# Fitting an antibody to the helices and loops of HPr

How can one binding surface cover exposed hydrophobic side chains while satisfying the polar groups around them? That was the problem posed by HPr, a phosphocarrier protein from Bacillota. Its site mixed methionine and isoleucine with serines, amides and positive charges, and burying a polar group costs energy unless something replaces the water it loses.

Target sequence: MVQKTVIIKAEAGIHARPASLLVQKATSFPCDLTLQKGEKSVNLKSIMGVMSLGIRQGDEVRVTANGNGEEEALETIIKMIEEMR

Starting antibody Fv: VH: EVQLLESGGGLVQPGGSLRLSCAASGFTSGDVFESWVRQAPGKGLEWVSSIFEGISEPYYADSVKGRFTISRDNSKNTLYLQMNSLRAEDTAVYYCARIDLYFSEDNDNTGVWGQGTTVTVSS VL: QAVLTQPASLSASPGASASLTCTLRSGISVSNYVVYWYQQKPGSPPQYLLRYYDDSRKQQGSGVPSRFSGSKDASANAGILLISGLQSEDEADYYCMIIHDFRLVFGGGTKLTVL

Predicted starting complex, target first:
């Protein structure tokens, strides 16, 4: 299990279109992927779960990857989040 | 008020083709996950295909992949399902449905289903 | 194993309550999903009832009576549809659904009989 925290820089946060791209990429990995904001966590492979977090610019989020390919998955997902504008 | 109306169903021989249409009226702009769902006689609901312009490719159930193509004409606010190489097991009522990707108490796109159009595949 | 499992049938008396379950398979947790509920009467399309993630993230369908409510039983890994004050018109098939991997996943449905 690996995890990393990132601050959301994207002005519009993680809303429908960036959320869809993130979920689509997360689905390509065999490991479990979790996105957490505060005390609430969701499956990164659930588009409605991700949307339910209401992530905005400046929010601190944690990504957790557990299973086969967890290090590559975490690295990829974190990079995608950091590159959101 | 959003309303959906399916059309294009009918009786067709195995191996044949049909194109289903789902016309929407009262369209509300938004990030909406548009889907085809079918129900064979006496059976439950089975997801067929979905499209959302925020993803790179549509999604298909394994049972229809390679035979069915979902598409959308934004100028007509119409969702299509092109069904090729039809089989007896494709016999069903076909519904179109909209699911709003925003989790909001005041969105009304999640409650919208069409009345269905019947496809019968019989030799 | 089916992703979502619903009992095939359930019976309850008028005025009583019915608790319809939608159990997720092992390996996925109900706590991570929005559970959607649909009602279908014979000869009619499915009608959206409600969706439930938790008490702060839920939505009742337009025109759906407040006696329909959603919840979860985490220990059973299940979504729950509670129908209180059962009326004869509540006799129908009920389907649960989740969105997983951009796919709609339906349960097999529960036929509710009001006797």
């Amino acid at each position: 299990m690996v995890q990393k925290t990132v601050i959301i820089k994207a002005e519009a946060g993680i809303h429908a279109r960036p959320a869809s791209l993130l979920v689509q990429k997360a689905t390509s990995f065999p490991c479990d992927l979790t996105l957490q904001k505060g005390e609430k966590s969701v499956n990164l492979k659930s588009i409605m779960g991700v949307m339910s977090l209401g992530i905005r610019q400046g929010d601190e989020v944690r990504v957790t990857a557990n299973g086969n390919g967890e290090e590559e998955a975490l690295e990829t997902i974190i990079k995608m989040i950091e590159e959101m504008r | 008020e959003v309303q959906l109306l399916e059309s294009g169903g009918g009786l067709v021989q195995p191996g044949g083709s049909l194109r289903l249409s789902c016309a929407a009226s009262g369209f509300t702009s938004g990030d909406v996950f548009e889907s085809w769902v079918r129900q064979a006689p006496g059976k439950g609901l089975e997801w067929v295909s979905s499209i959302f312009e925020g993803i790179s490719e549509p999604y298909y159930a394994d049972s229809v992949k390679g035979r069915f193509t979902i598409s959308r004409d934004n100028s007509k606010n119409t969702l299509y399902l092109q069904m090729n190489s039809l089989r007896a097991e494709d016999t069903a009522v076909y519904y179109c449905a909209r699911i709003d990707l925003y989790f909001s108490e005041d969105n009304d796109n999640t409650g919208v289903w069409g009345q269905g159009t019947t496809v019968t595949v019989s030799s | 194993q089916a992703v979502l499992t619903q009992p095939a049938s359930l019976s309850a008396s008028p005025g009583a309550s019915a608790s319809l379950t939608c159990t997720l398979r092992s390996g996925i947790s109900v706590s991570n999903y929005v559970v959607y509920w649909y009602q279908q009467k014979p000869g009619s399309p499915p009608q959206y009832l409600l969706r439930y993630y938790d008490d702060s993230r839920k939505q009742q369908g337009s025109g759906v009576p407040s006696r329909f409510s959603g919840s979860k039983d985490a220990s059973a890994n299940a979504g729950i549809l509670l129908i209180s004050g059962l009326q004869s018109e509540d006799e129908a098939d009920y389907y649960c659904m989740i969105i997983h991997d951009f796919r709609l996943v339906f349960g097999g449905g529960t036929k509710l009989t009001v006797l």

All structures and binding effects here were computed, and none was measured. A script chose each substitution and applied it to the best design so far. H: and L: mark the antibody's heavy and light chains, target residues have no prefix, and numbering is sequential along each chain.

## L:F102L

The first mutant, L:F102L in CDR-L3, was predicted to stabilize the complex greatly, and it was carried forward. Phenylalanine had rested against the helical residues S20, V23, Q24 and I47, and leucine kept all but S20. Elsewhere, the heavy chain gained contacts with A16, while CDR-L2 lost some along the target's strand. The smaller hydrophobic side chain may have let the antibody settle more comfortably against the helices.

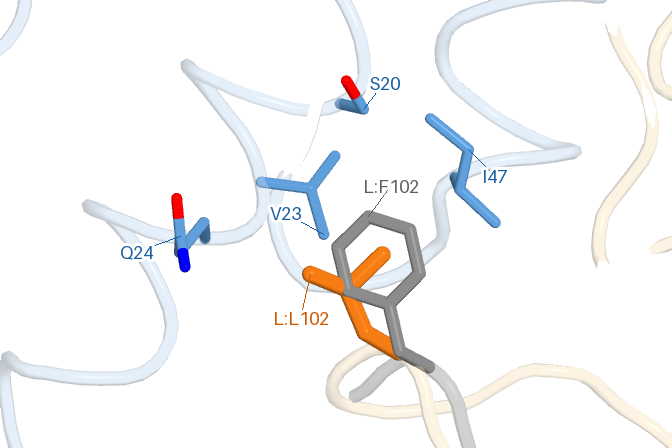
L:F102L is shown with the old side chain in gray, the new one in orange, and target residues S20, V23, Q24 and I47 in blue. In every panel, a dashed line is a polar contact in that particular model; the description keeps to bonds found in a majority of the models.

## H:G54V

In CDR-H2, H:G54V was predicted to destabilize the complex severely and was dropped. Glycine had only grazed R17, S20 and L21. The mutant could not be placed reliably on HPr, so its contacts offered no explanation.

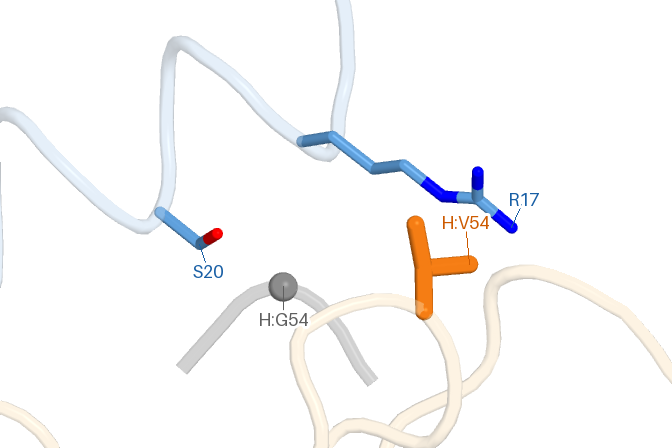
H:G54V is laid onto the earlier design's pose, beside R17 and S20.

## L:D101E

Lengthening an acid in CDR-L3 with L:D101E was predicted to stabilize the complex, making this the best design so far. Both residues lay against T27 and K45 and formed a backbone-to-backbone hydrogen bond with K45. The one addition was elsewhere, a hydrogen bond from the H:G54 backbone to S20. Glutamate's extra reach perhaps eased the fit, although the local contacts did not show how.

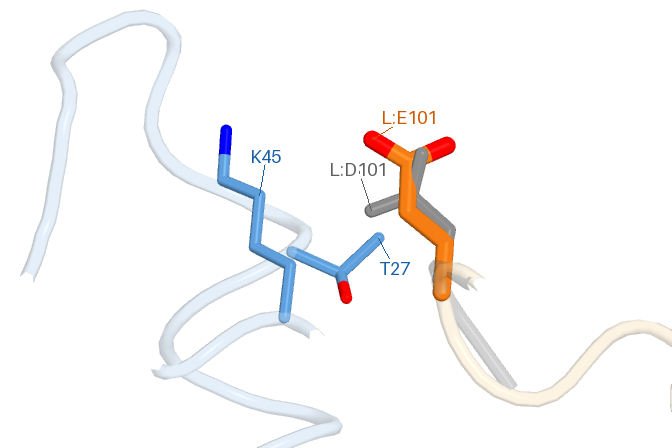
L:D101E is shown with T27 and K45.

## L:N32Y

Strong destabilization was predicted for L:N32Y in CDR-L1, so asparagine stayed. It had touched V42 and N43, hydrogen-bonded to the N43 backbone, and used its own backbone to bond with S46. Tyrosine lay along S41, V42 and N43 but made neither bond. Apparently, broader coverage of this strand could not repay the lost polar pairing.

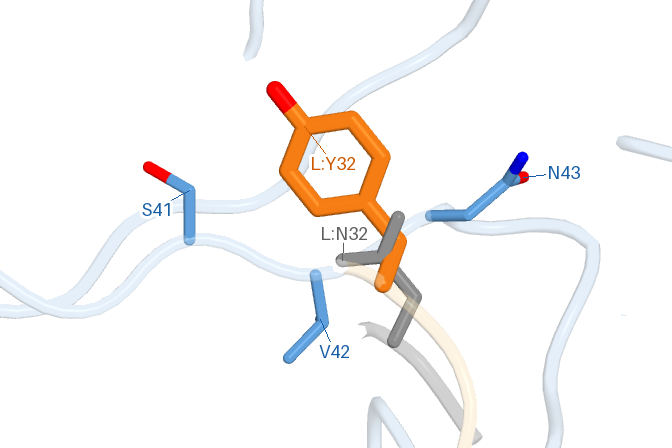
L:N32Y appears beside S41, V42 and N43.

## H:G54V with L:D101E in place

Tried on the updated design, H:G54V was again predicted to destabilize the complex greatly and was discarded. Glycine's backbone bond to S20 gave way to a backbone bond and packing with R17. H:I55 reached L21, but H:F52 left A16, the H:E53 salt bridge to R17 broke, and L:N32 lost its bond to N43. Valine branches right beside the backbone, which may have strained this loop.

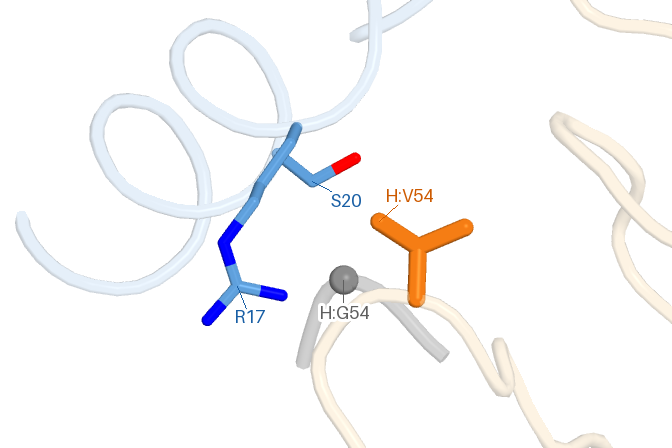
H:G54V is shown near R17 and S20.

## H:L101V

Shortening a CDR-H3 side chain with L:101's heavy-chain namesake, H:L101V, brought a large predicted destabilization, and leucine was retained. Both residues touched M48. However, H:G54 lost its hydrogen bond to S20, H:Y102 its bond to the A16 backbone, and L:D54 its salt bridge to K40. Reaching M48 with a shorter side chain may have pulled other contacts out of alignment.

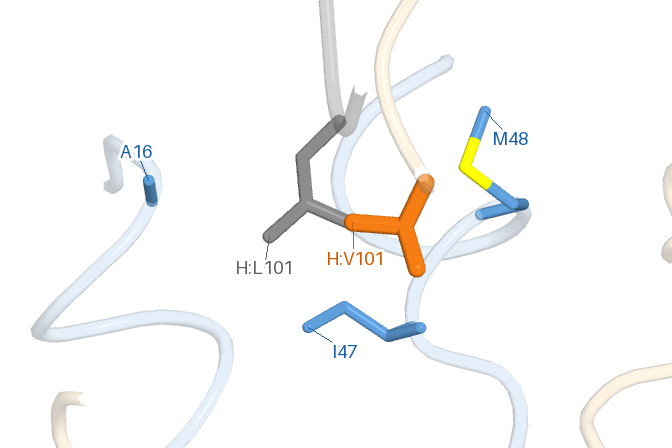
H:L101V is shown among A16, I47 and M48.

## L:Y33Q

Back in CDR-L1, L:Y33Q was predicted to destabilize the complex sharply and was set aside. Tyrosine had hydrogen-bonded to N43 while leaning on S46. Glutamine bonded to S46 instead, and H:Y102 lost its bond to A16. A flexible amide seemed unable to do both of tyrosine's jobs.

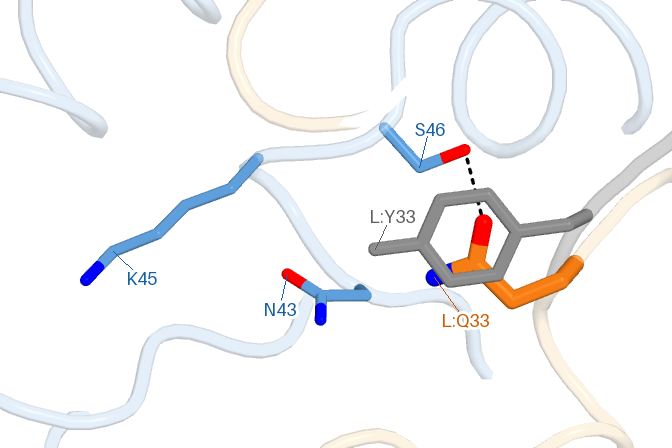
L:Y33Q appears with N43, K45 and S46.

## L:E101Y

The prediction for L:E101Y was a much less stable complex, so glutamate remained. No dependable arrangement emerged to compare with glutamate's contacts at T27 and K45. A bulky, neutral ring may have suited this spot poorly.

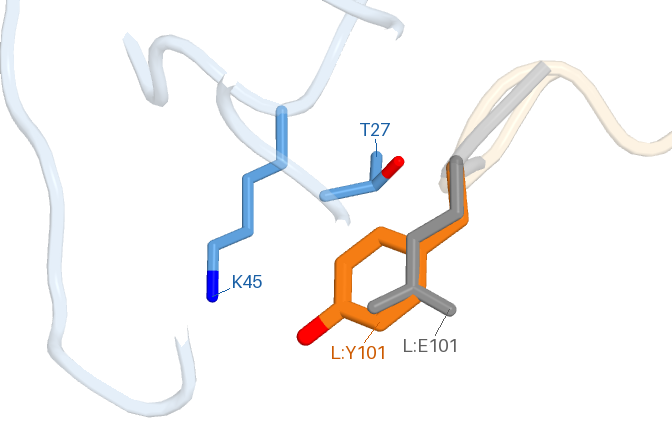
L:E101Y is shown beside T27 and K45.

## H:D31K

Reversing a charge in CDR-H1 with H:D31K left predicted stability essentially unchanged, and it was not adopted. Lysine touched A16 just as aspartate had. L:N32 gained a bond to the S41 backbone, while the H:E53–R17 and L:D54–K40 salt bridges and the H:F103 contact with M48 disappeared. Packing against A16 apparently required no particular charge.

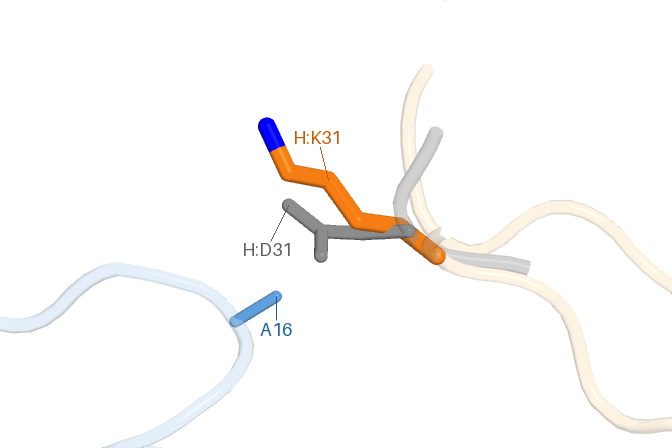
H:D31K is shown next to A16.

## H:G54Y

H:G54Y was predicted to be roughly neutral, and glycine stayed. Tyrosine exchanged the backbone bond to S20 for packing against A16 and R17. The H:F52 contact with A16 and the H:E53 salt bridge vanished, as they had with valine, so those losses alone could not explain valine's penalty. Since the larger residue was tolerated, branching near the backbone seemed a likelier problem than size.

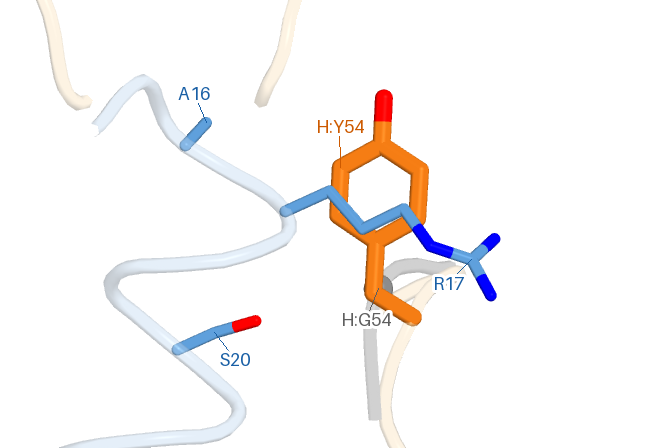
H:G54Y appears with A16, R17 and S20.

## L:Y53T

In CDR-L2, L:Y53T was predicted to destabilize the complex and was not kept. Tyrosine had rested on S52, whereas threonine found no lasting partner. H:Y59 gained contact with Q24, but H:L101 and H:F103 both left M48, and H:G54 lost its bond to S20. The ring may have helped position the wider interface.

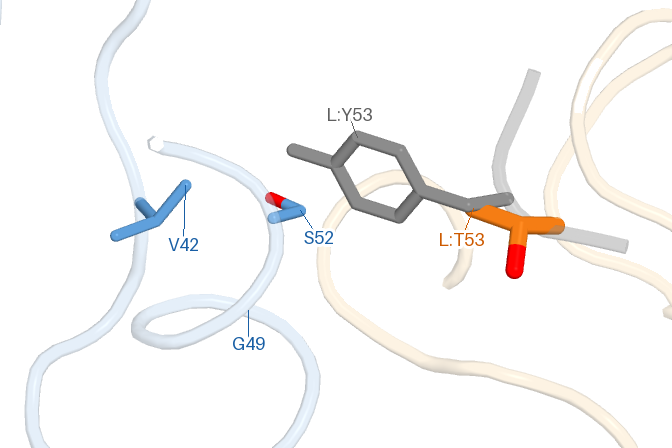
L:Y53T is shown with V42, G49 and S52.

## L:Y33S

L:Y33S was rejected after a large predicted loss of stability. Its placement on HPr was too uncertain to interpret. Serine kept a hydroxyl, but was probably too short to reproduce tyrosine's bond to N43 and packing against S46.

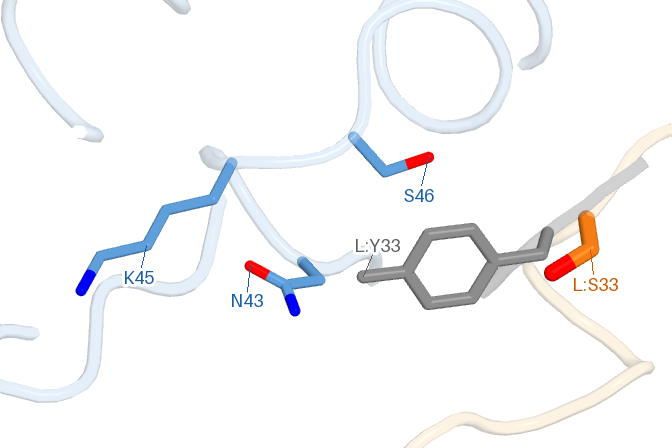
L:Y33S is shown near N43, K45 and S46.

## L:E101Q

Exchanging an acid for its amide, L:E101Q was predicted to destabilize the complex, and glutamate was kept. Glutamine preserved the contacts with T27 and K45, including the backbone bond. Because the two side chains are similar in shape, this suggested that negative charge helped near K45, even though no salt bridge was seen.

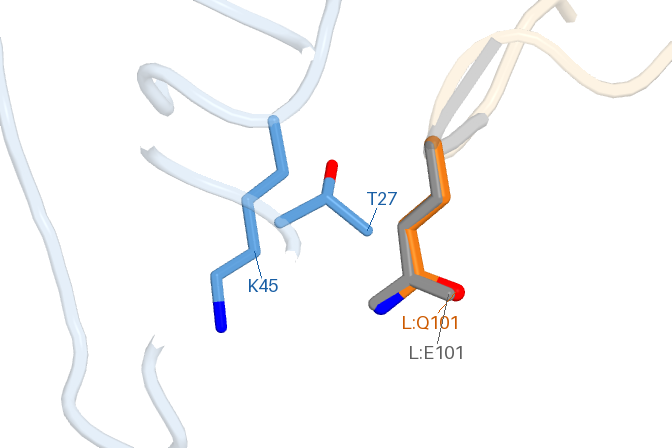
L:E101Q appears beside T27 and K45.

## L:Y33F

Removing a hydroxyl with L:Y33F was predicted to destabilize the complex greatly, so tyrosine stayed. The mutant had no trustworthy bound structure, but phenylalanine's side chain could not have hydrogen-bonded to N43. Together with glutamine and serine, it suggested that this position needed both ring and hydroxyl.

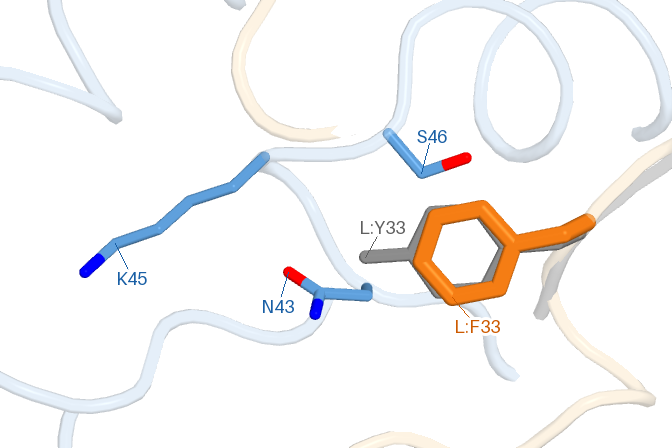
L:Y33F is shown with N43, K45 and S46.

## L:I99D

A large stabilization was predicted for L:I99D in CDR-L3, which became the best design so far. Isoleucine had simply touched I47. Aspartate nestled against S46 and M48, bonded to S46 through both side chain and backbone, and hydrogen-bonded to the backbones of I47 and M48.

Why would a charge suit such hydrophobic neighbors? I47 and M48 began a helix, where backbone NH groups typically lack partners, so the carboxylate probably capped it. Elsewhere, H:I99 reached M48, H:F103 moved from M48 to S52, L:N32 traded a bond to N43 for one to S41, and H:E53 lost its salt bridge.

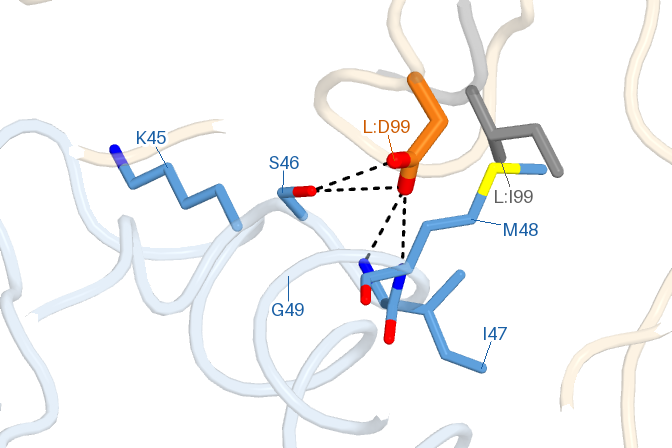
L:I99D is shown with K45, S46, I47, M48 and G49.

## L:V34D

Placing an aspartate in CDR-L1 with L:V34D was predicted to destabilize the complex, and valine was retained. Both residues only skimmed M48, G49 and S52. L:R57 gained contacts with S52, but L:Y53 left V42 and L:D99 lost its backbone bond to S46. This carboxylate probably shed water without finding a partner, and may have repelled L:D99.

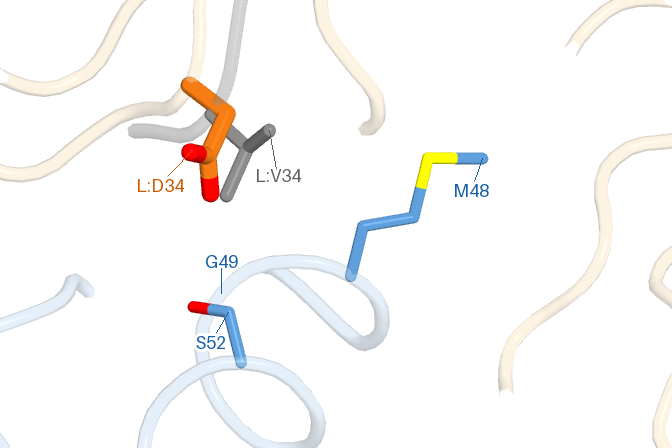
L:V34D appears near M48, G49 and S52.

## L:I99D/D101E/F102L

The best design overall carried L:I99D/D101E/F102L, all in CDR-L3. Together they were predicted to stabilize the complex greatly relative to the start, and the interface was modelled with confidence.

Final sequence: VH: EVQLLESGGGLVQPGGSLRLSCAASGFTSGDVFESWVRQAPGKGLEWVSSIFEGISEPYYADSVKGRFTISRDNSKNTLYLQMNSLRAEDTAVYYCARIDLYFSEDNDNTGVWGQGTTVTVSS VL: QAVLTQPASLSASPGASASLTCTLRSGISVSNYVVYWYQQKPGSPPQYLLRYYDDSRKQQGSGVPSRFSGSKDASANAGILLISGLQSEDEADYYCMIDHELRLVFGGGTKLTVL

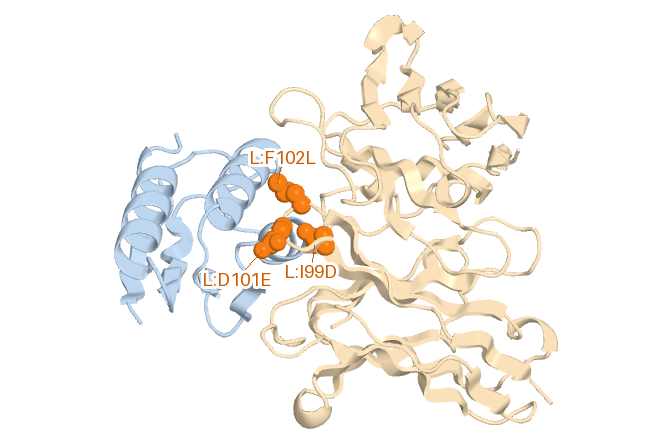
The whole complex is shown with HPr in pale blue, the antibody in pale orange, and the L:I99D/D101E/F102L side chains as orange spheres.

So what did HPr want from a binder? In CDR-L3, the predictions favored aspartate at L:99 to pair with S46 and the adjoining helix backbone, glutamate at L:101 beside T27 and K45, and leucine at L:102 against V23, Q24 and I47. Along the strand and its adjoining loop, they favored a hydrogen-bonding asparagine at L:32 and tyrosines at L:33 and L:53. Over the hydrophobic patch around I47 and M48, they preferred leucine to valine at H:101.

The predictions tolerated lysine at H:31 and tyrosine at H:54. They argued against valine at H:54, tyrosine at L:32, a neutral residue at L:101, and an unpartnered acid at L:34. Above all, they favored covering the target's hydrophobic side chains while giving its exposed backbone well-placed polar partners.